# Side-chain swaps in a minibinder against ribosome hibernation promoting factor

The starting design was an 86-residue minibinder that lay with its β-sheet against ribosome hibernation promoting factor from Gammaproteobacteria. All structures and binding outcomes here were computed, and none was checked by experiment.

Target: MQLALSGHHVDITDSLREYTTTKFNKIKRHFDKVIDVHVILSVEKLEQKAEATIQLNGTRIFAEDTQENMYAAIDTLVDKLDRQVVKHKEKTSSHR

Starting design: EKVEILARFTKRGLSVYVKEKDEDNALLINIEGDFSEEERREVRRRIRRRARSLGEDELEAFLDRLDARMKRPSPDFGEMVLRVRQ

Modelled complex:
Amino acid sequence: MQLALSGHHVDITDSLREYTTTKFNKIKRHFDKVIDVHVILSVEKLEQKAEATIQLNGTRIFAEDTQENMYAAIDTLVDKLDRQVVKHKEKTSSHR
Amino acid sequence: EKVEILARFTKRGLSVYVKEKDEDNALLINIEGDFSEEERREVRRRIRRRARSLGEDELEAFLDRLDARMKRPSPDFGEMVLRVRQ
């Protein structure tokens, strides 16, 4: 799994990078077919947004979330992506 | 605006946003939970470094109020703002 993390209009600190990486590793057992992950963190005043695109073989999954705290935005983003990855895996595994 | 500093206290902790007119990127500080003495010193240091263009009196007054609010024993949710125009 390749993880690219960038900031739009905000500096990415070491602690923020570590938190983001750790949260995405938490769900890596659902990402075993993941090629690339791109995460973008951005701010507008105190609106703190996290968004990510996950490239799977043959498809792409996207989610985003905005909070008053970037750690909260990342938490919710990861939860949304995890649900989408699980749903995708169920479709491909069930031969529906 | 020449400099804008926003600080917000929520259940999760403190978020601080510092933007100078001529900088592309904002400084974002998030502190979760209780505010240790070390964390309070670091917040003050980081804000001072980013907002050096402010007059020292205005910035230090704001930082003193921020520190006092961080030291309160009970949560005092809300927002503090410093905006300085040219």
């Amino acid at each position: 799994m390749q993880l690219a993390l960038s900031g739009h209009h905000v500096d990415i600190t070491d602690s923020l990078r570590e938190y983001t990486t750790t949260k995405f590793n938490k769900i890596k057992r659902h990402f075993d077919k993941v090629i690339d992950v791109h995460v973008i963190l951005s701010v507008e005043k105190l609106e703190q947004k996290a968004e990510a695109t996950i490239q799977l073989n043959g498809t792409r999954i996207f989610a985003e979330d905005t909070q008053e705290n970037m750690y909260a935005a990342i938490d919710t983003l990861v939860d949304k992506l995890d649900r989408q990855v699980v749903k995708h895996k169920e479709k491909t595994s069930s031969h529906r | 605006e020449k400099v804008e500093i926003l600080a917000r206290f929520t259940k999760r902790g403190l978020s601080v946003y510092v933007k100078e007119k001529d900088e592309d990127n904002a400084l974002l500080i998030n502190i979760e939970g209780d505010f240790s003495e070390e964390e309070r010193r670091e917040v003050r240091r980081r804000i001072r470094r980013r907002a050096r263009s402010l007059g020292e009196d205005e910035l230090e007054a704001f930082l003193d109020r921020l520190d006092a609010r961080m030291k309160r024993p009970s949560p005092d949710f809300g927002e503090m703002v410093l905006r300085v125009r040219q």

The binder's first two strands rested on target Val43, Lys45, Leu46 and Glu68, while its third lay across target Val10, Gln48, Met70 and Tyr71. Binder Ala26 paired backbone to backbone with target His9 and Asp11. Binder Arg12 and Arg50 formed salt bridges with target Asp75 and Asp11, respectively.

Each mutant was compared with the template, the best design up to that point. All swaps were in the binder.

## 1. Leu27His and Glu32Pro

In the third strand, Leu27 had no lasting target contact and Glu32 rested against target Tyr71. The predicted call on the pair was better binding, and the mutant became the template.

The pose shifted. His27 lay along target His9, Val10 and Asp11, hydrogen bonding to that loop's backbone and to Asp11, while Pro32 met target Ser15 and Tyr71. Binder Tyr17 gained hydrogen bonds to target Leu46 and Gln48, and the first strand left target Lys45. Histidine's polar ring probably suited the loop, although neither swap was tested alone.

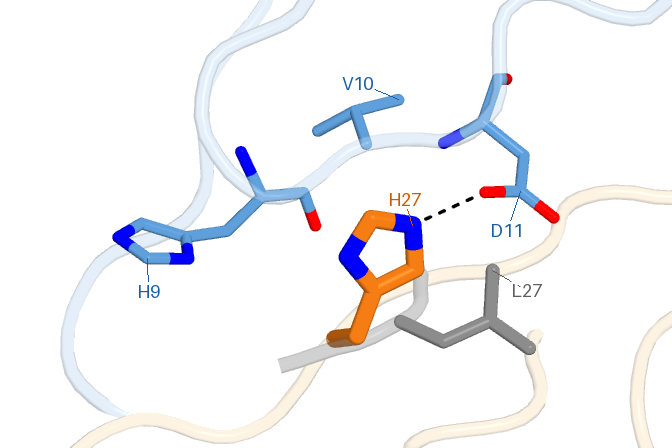
Leu27His beside target His9, Val10 and Asp11, with the old binder laid onto the new pose (old side chain gray, new orange, target blue). Here and below, any dashes link polar atoms that lie close in one sampled model; the text goes by what most predictions agree on, which may be fewer bonds.

## 2. Arg12Asp and Glu39Asp

Loop residue Arg12 touched target Asn69, Tyr71 and Ala72, hydrogen bonded to Tyr19 and bridged to Asp75. Glu39, in the first helix, hydrogen bonded to target Ser15. In short, the model indicated much worse binding.

Asp39 kept its bond, but Asp12 reached only target Asn69. Losing the salt bridge and placing an acid near target Asp75 were plausible causes.

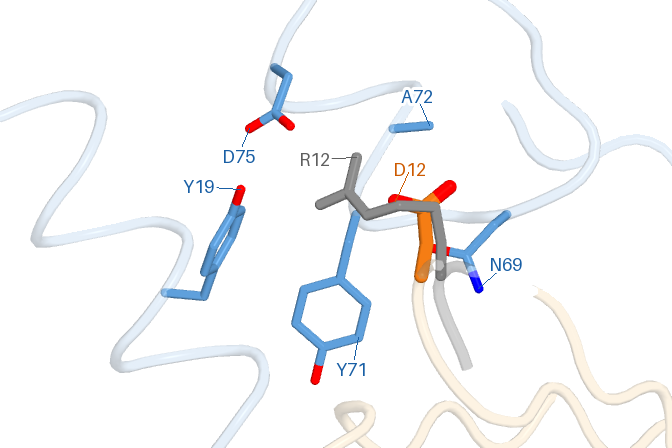
Arg12Asp with target Tyr19, Asn69, Tyr71, Ala72 and Asp75.

## 3. Arg12His and Glu39Tyr

These swaps replaced the same partners of target Asp75 and Ser15. Relative to the template, they were predicted to be detrimental to binding.

His12 touched target Asn69 and Ala72 but missed Tyr19 and Asp75, probably being too short and largely uncharged. Tyr39 met target Ser15 without a hydrogen bond, and binder Glu42 bonded to the backbone of target Asp14, bringing like charges close.

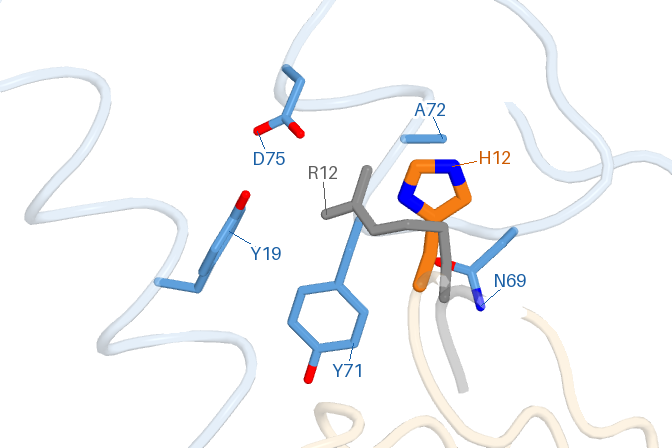
Arg12His with target Tyr19, Asn69, Tyr71, Ala72 and Asp75.

## 4. Arg12Phe and Asn25Ile

Arg12, the partner of target Asp75, was swapped along with loop residue Asn25, which lay against target His9. The mutant's modelled binding underperformed the template's.

Ile25 preserved its contact, whereas Phe12 retained only target Asn69 and Ala72. Aromatic bulk apparently could not replace arginine's charged, hydrogen-bonding tip.

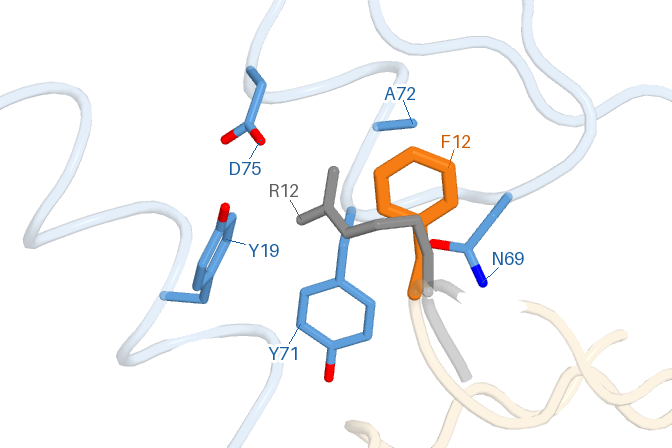
Arg12Phe with target Tyr19, Asn69, Tyr71, Ala72 and Asp75.

## 5. Leu28Ile and Arg46Gly

Leu28, in the third strand, paired with the backbone of target His9 and Asp11 and nestled against Val10, Val43 and Gln48. Helix residue Arg46 touched target Thr13 and bridged to Asp11. The swaps sharply reduced predicted affinity.

Ile28 kept leucine's contacts, but Gly46 only grazed target Asp11. The lost salt bridge and glycine's tendency to loosen helices may have contributed, though a cost from isoleucine could not be excluded.

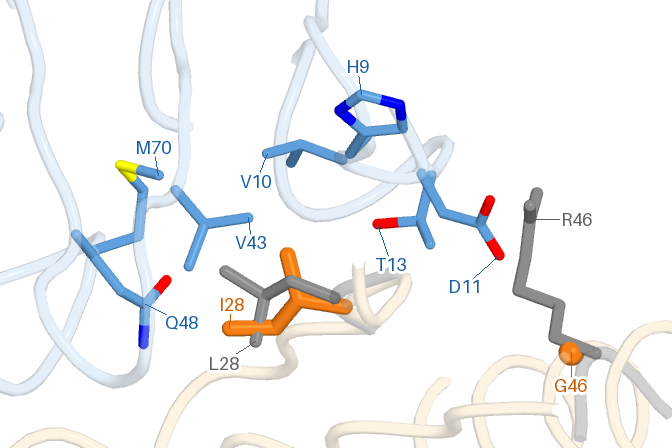
Leu28Ile and Arg46Gly with target His9, Val10, Asp11, Thr13, Val43, Gln48 and Met70.

## 6. Ala26Pro and Ile31Val

Loop residue Ala26 now only brushed target His9 and Val43, and strand residue Ile31 brushed target Tyr71. According to the structural model, the swaps increased binding, and both entered the template.

Pro26 settled against target Lys45, while Val31 remained peripheral. Binder Asn25 left target His9 and hydrogen bonded to the backbone of Val43 and Lys45, though binder Asn30 lost its bond to target Gln48. Proline may have stiffened the loop in a useful shape.

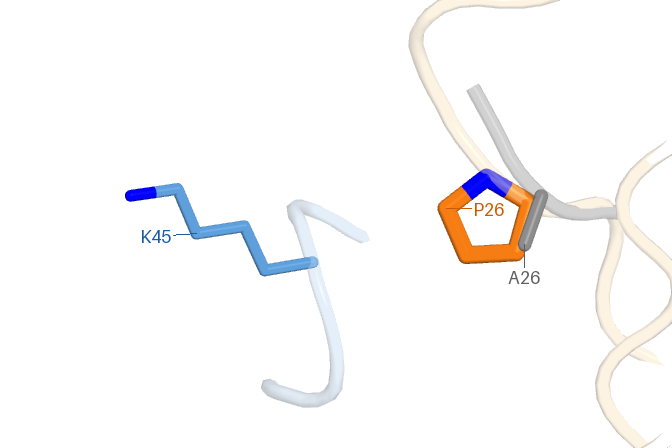
Ala26Pro beside target Lys45.

## 7. Val31Met and Arg49Pro

Val31 made slight contact with target Tyr71, as helix residue Arg49 did with target Asp11. The computed verdict was far worse binding.

Met31 skimmed target Thr13 and Tyr71, Pro49 had no stable contact, and binder Asn25 lost its bond to target Val43. These small changes hardly explained the drop. Proline may have distorted the helix carrying binder Arg46 and Arg50.

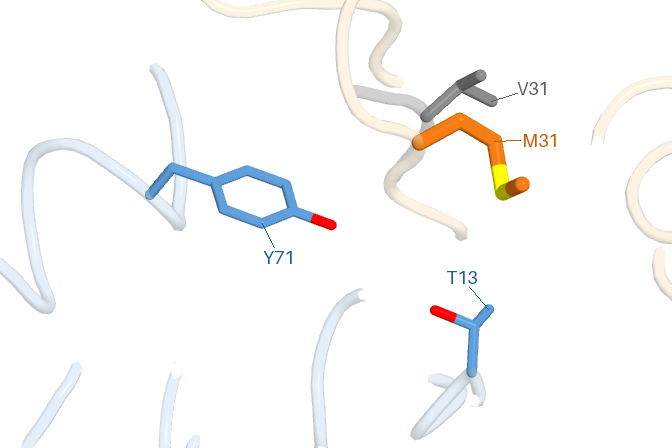
Val31Met near target Thr13 and Tyr71.

## 8. Ser15Leu and Tyr17Glu

Binder Ser15 and Tyr17, in the second strand, both hydrogen bonded to target Gln48. Tyr17 also covered target Val43 and Leu46 and bonded to the latter's backbone. The prediction, in brief, was much weaker binding.

The mutant could not be placed reliably on the target. Leucine lacks serine's hydroxyl, and glutamate would bring charge to a nonpolar patch, so either could have been responsible.

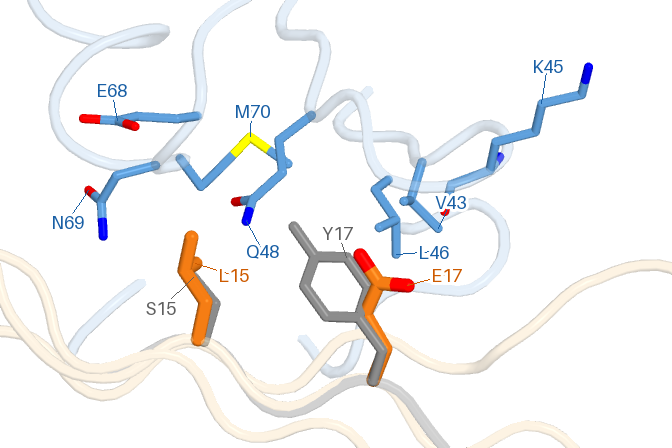
Tyr17Glu and Ser15Leu, laid onto the earlier design's pose, near target Val43, Leu46, Gln48 and Glu68.

## 9. Leu28Ile and Arg50Leu

Leu28 sat against target Val10, Val43 and Gln48, and helix residue Arg50 bridged to target Asp11. The pair was likely to be strongly detrimental to binding, relative to the template.

Ile28 again kept its contacts, but Leu50 left the interface and binder His27 lost its side-chain bond to target Asp11. Weaker engagement of that acid was a plausible cause, although isoleucine, shared with mutant 5, remained a suspect.

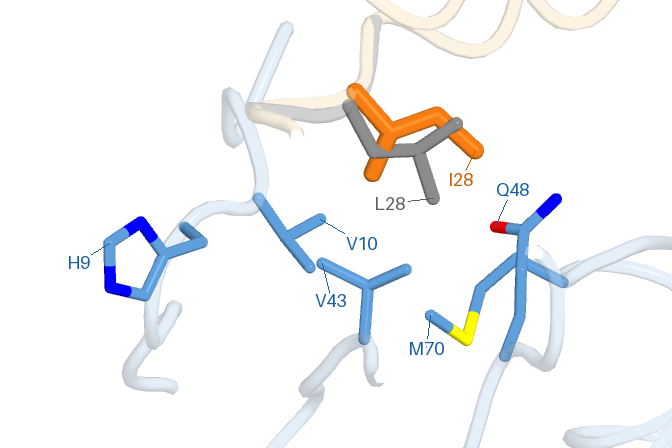
Leu28Ile with target His9, Val10, Val43, Gln48 and Met70.

## 10. Leu28Pro and Pro32Phe

Leu28 supplied the backbone pairing with target His9 and Asp11, and Pro32 rested on target Ser15 and Tyr71. The mutant's predicted binding fell far below the template's.

No dependable bound arrangement emerged. Proline has no amide hydrogen and probably disrupted the pairing, while the effect of Phe32 could not be separated.

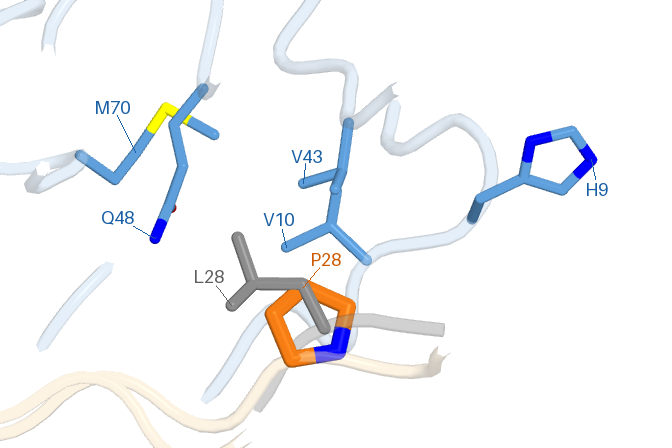
Leu28Pro with target His9, Val10, Val43, Gln48 and Met70.

## 11. Asn25Gln and His27Leu

Asn25 bonded to the backbone of target Val43 and Lys45, and His27 to the target's His9–Asp11 loop. The swaps greatly reduced computed affinity.

The model found no convincing pose. Leucine could not supply histidine's hydrogen bonds, and the longer glutamine may have misplaced its amide.

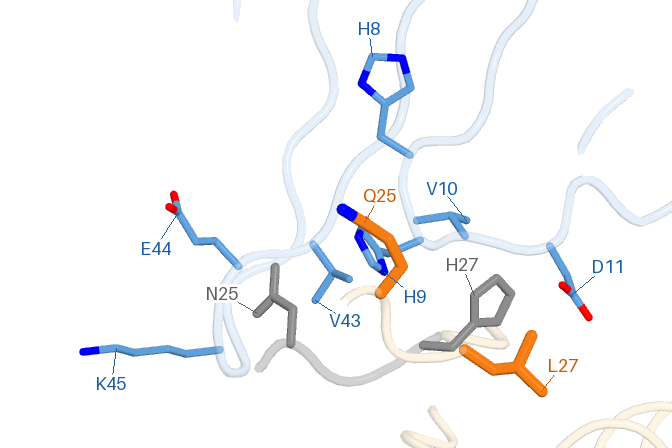
Asn25Gln and His27Leu, laid onto the earlier design's pose, near target His9, Val10, Asp11, Val43 and Lys45.

## 12. Asn25Ser and His27Tyr

The same residues, bonded to the target's Val43–Lys45 and His9–Asp11 stretches, received hydroxyl-bearing side chains. In the structural model, binding decreased steeply.

Tyr27 touched only target His9, which Ser25 grazed. Binder Pro26 traded target Lys45 for a backbone bond to His9. Neither new side chain reproduced the old hydrogen bonds, suggesting that length and geometry mattered as well as polarity.

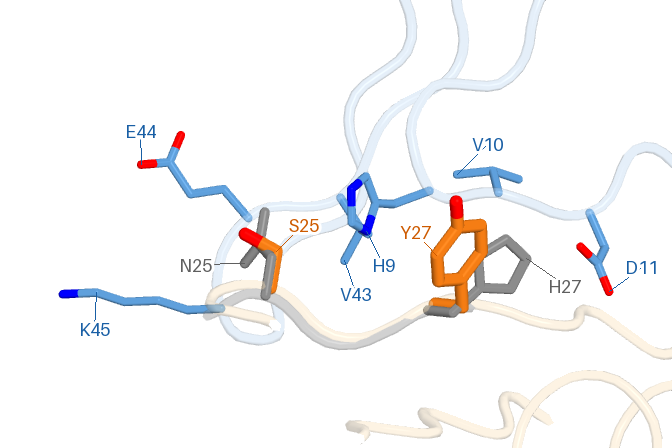
His27Tyr and Asn25Ser with target His9, Val10, Asp11, Val43, Glu44 and Lys45.

## 13. Arg12Val and His27Asn

Arg12 bridged to target Asp75, and His27 lined target His9, Val10 and Asp11. The modelled call was worse binding.

Val12 touched only target Asn69. Asn27 kept contact with target His9 and a bond to Asp11 but lost Val10 and the backbone bonds. Both residues were probably too short for their predecessors' roles.

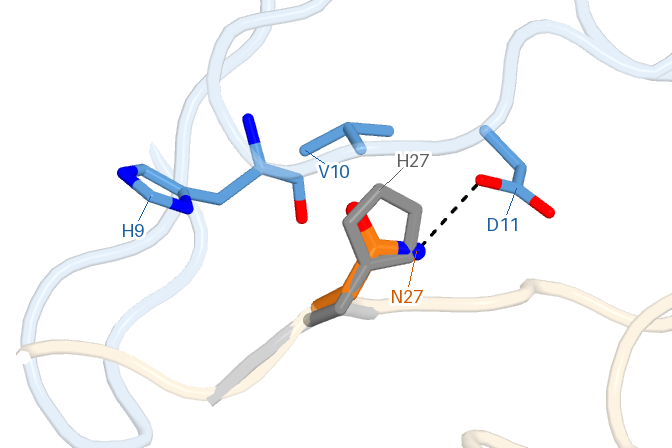
His27Asn beside target His9, Val10 and Asp11.

## 14. Arg8His and Glu39Gln

Arg8, in the first strand, skimmed target Leu46, and Glu39 hydrogen bonded to target Ser15. The short version was no expected change in binding, and the template stayed.

His8 brushed target Glu68, Gln39 brushed target Ser15, and binder Leu6 left target Leu46. The lost contacts therefore appeared dispensable.

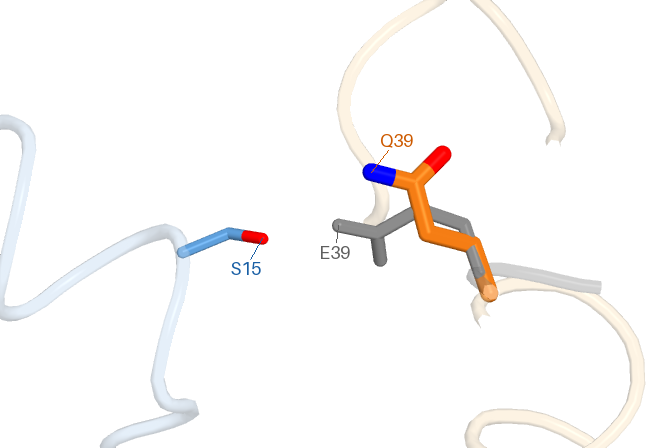
Glu39Gln beside target Ser15.

## 15. Thr10Asp and Phe35Tyr

Thr10, in the first strand, lightly touched target Glu68 and Asn69, while loop residue Phe35 had no lasting contact. The pair was predicted to benefit binding and was carried into the template.

Asp10 hydrogen bonded to target Asn69, whose amide suits a carboxylate partner. That bond was the likeliest explanation, although Tyr35, still off the interface, could have acted through the fold.

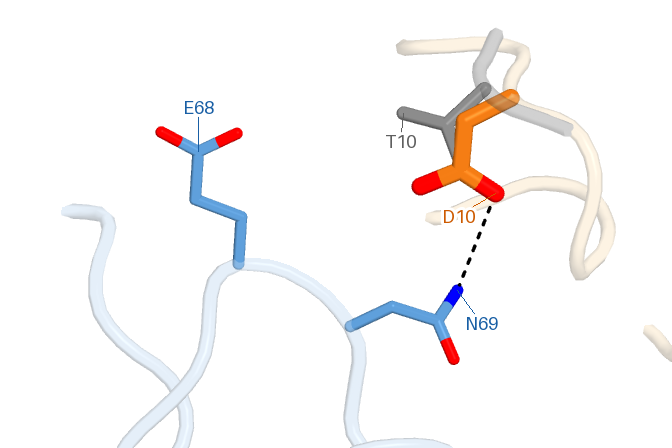
Thr10Asp beside target Glu68 and Asn69.

## 16. Pro26Leu and Arg46Lys

Pro26 leaned on target Lys45, and Arg46 contacted target Thr13 and bridged to Asp11. The mutant's computed binding greatly underperformed the template's.

Lys46 kept the salt bridge but lost target Thr13. Leu26 moved to target Leu46, binder Asn25 lost its bonds to the target backbone, and binder Arg12 lost target Tyr19. A looser loop, lysine's smaller charged group, or both may have been at fault.

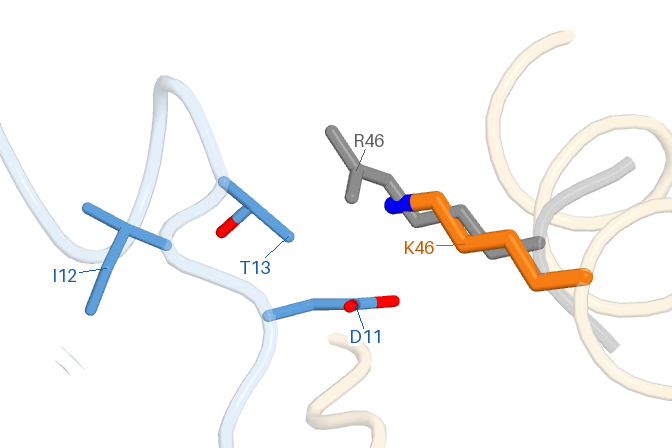
Arg46Lys with target Asp11, Ile12 and Thr13.

## 17. His27Leu and Leu28Ile

His27 and Leu28 together held the target's His9–Asp11 loop, through side-chain and backbone hydrogen bonds respectively. The swaps cut predicted affinity severely.

The binder's placement became uncertain. Ile28 mutants had docked before, whereas the other Leu27 mutant had not, which pointed toward the loss of histidine.

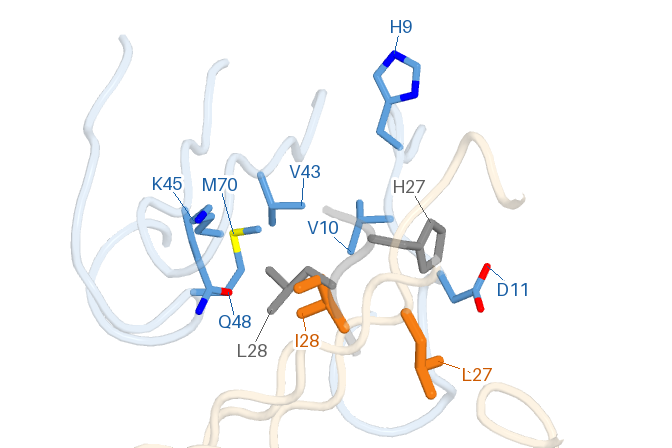
Leu28Ile and His27Leu with target His9, Val10, Asp11, Val43, Lys45, Gln48 and Met70.

## 18. Asp10His and His27Ser

Asp10 hydrogen bonded to target Asn69, and His27 to target His9 and Asp11. According to the model, these swaps decreased binding.

His10 touched target Asn69 without bonding, Ser27 just reached target His9, and binder Pro26 left target Lys45. Lost hydrogen bonds at both sites probably contributed.

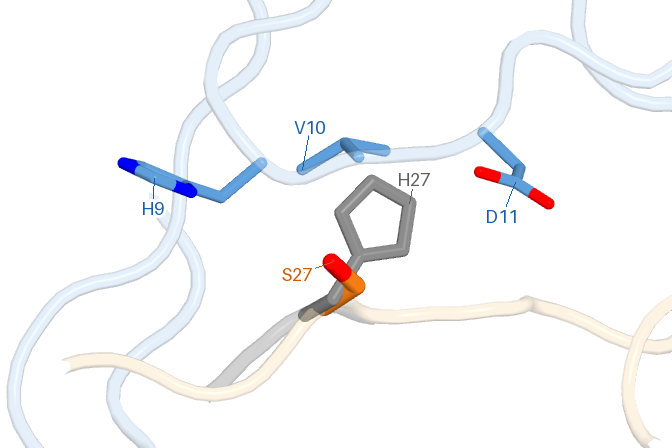
His27Ser beside target His9, Val10 and Asp11.

## 19. His27Thr and Leu28Thr

His27 bonded to target His9 and Asp11, while Leu28's side chain met target Val10, Val43 and Gln48. The predicted call was worse binding.

Thr27 touched target His9 and Val10 without hydrogen bonds. Thr28 preserved the backbone pairing but otherwise kept only target Val43. Threonine seemed too small at both positions.

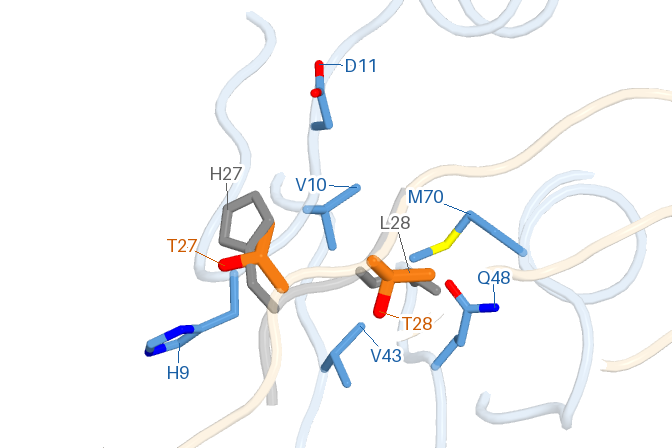
Leu28Thr and His27Thr with target His9, Val10, Asp11, Val43, Gln48 and Met70.

## The final design and what the target favored

Mutant 15 was the best overall, carrying Thr10Asp, Ala26Pro, Leu27His, Ile31Val, Glu32Pro and Phe35Tyr. Its interface was modelled with confidence, and its predicted binding was far better than the starting design's.

Final design: EKVEILARFDKRGLSVYVKEKDEDNPHLINVPGDYSEEERREVRRRIRRRARSLGEDELEAFLDRLDARMKRPSPDFGEMVLRVRQ

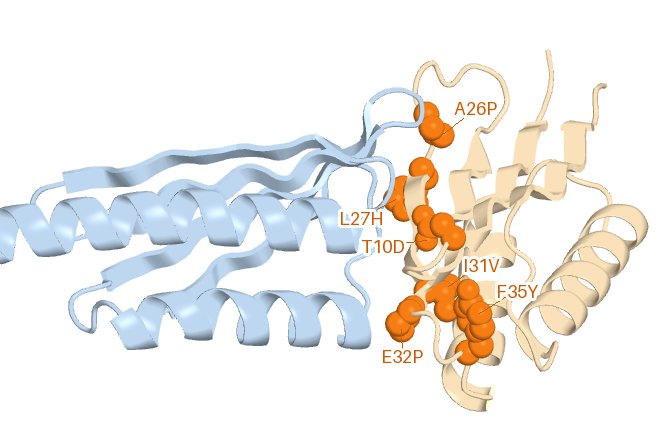
The final complex, with the target pale blue, the binder pale orange and side chains that differ from the start as orange spheres.

Because swaps came in pairs, preferences at single positions remained inferences. The predictions favored a close grip on the target's His9–Asp11 loop: histidine at binder position 27 for hydrogen bonds, leucine at 28 for backbone pairing and nonpolar contact, and arginines at 46 and 50 facing target Asp11.

Around that core, they favored a long, positive Arg12 reaching target Asp75, binder Ser15 and Tyr17 bonding to target Gln48, and Asp10 accepting a bond from target Asn69. Binder Asn25 with a rigid Pro26 suited the target's Val43–Lys45 stretch, and Pro32 fitted against target Ser15 and Tyr71. Binder positions 8 and 39 appeared more tolerant.

The predictions disfavored shorter, uncharged or acidic residues at binder position 12, every replacement tried for His27 or Leu28, charge at 17, and glycine or proline in the helix facing target Asp11.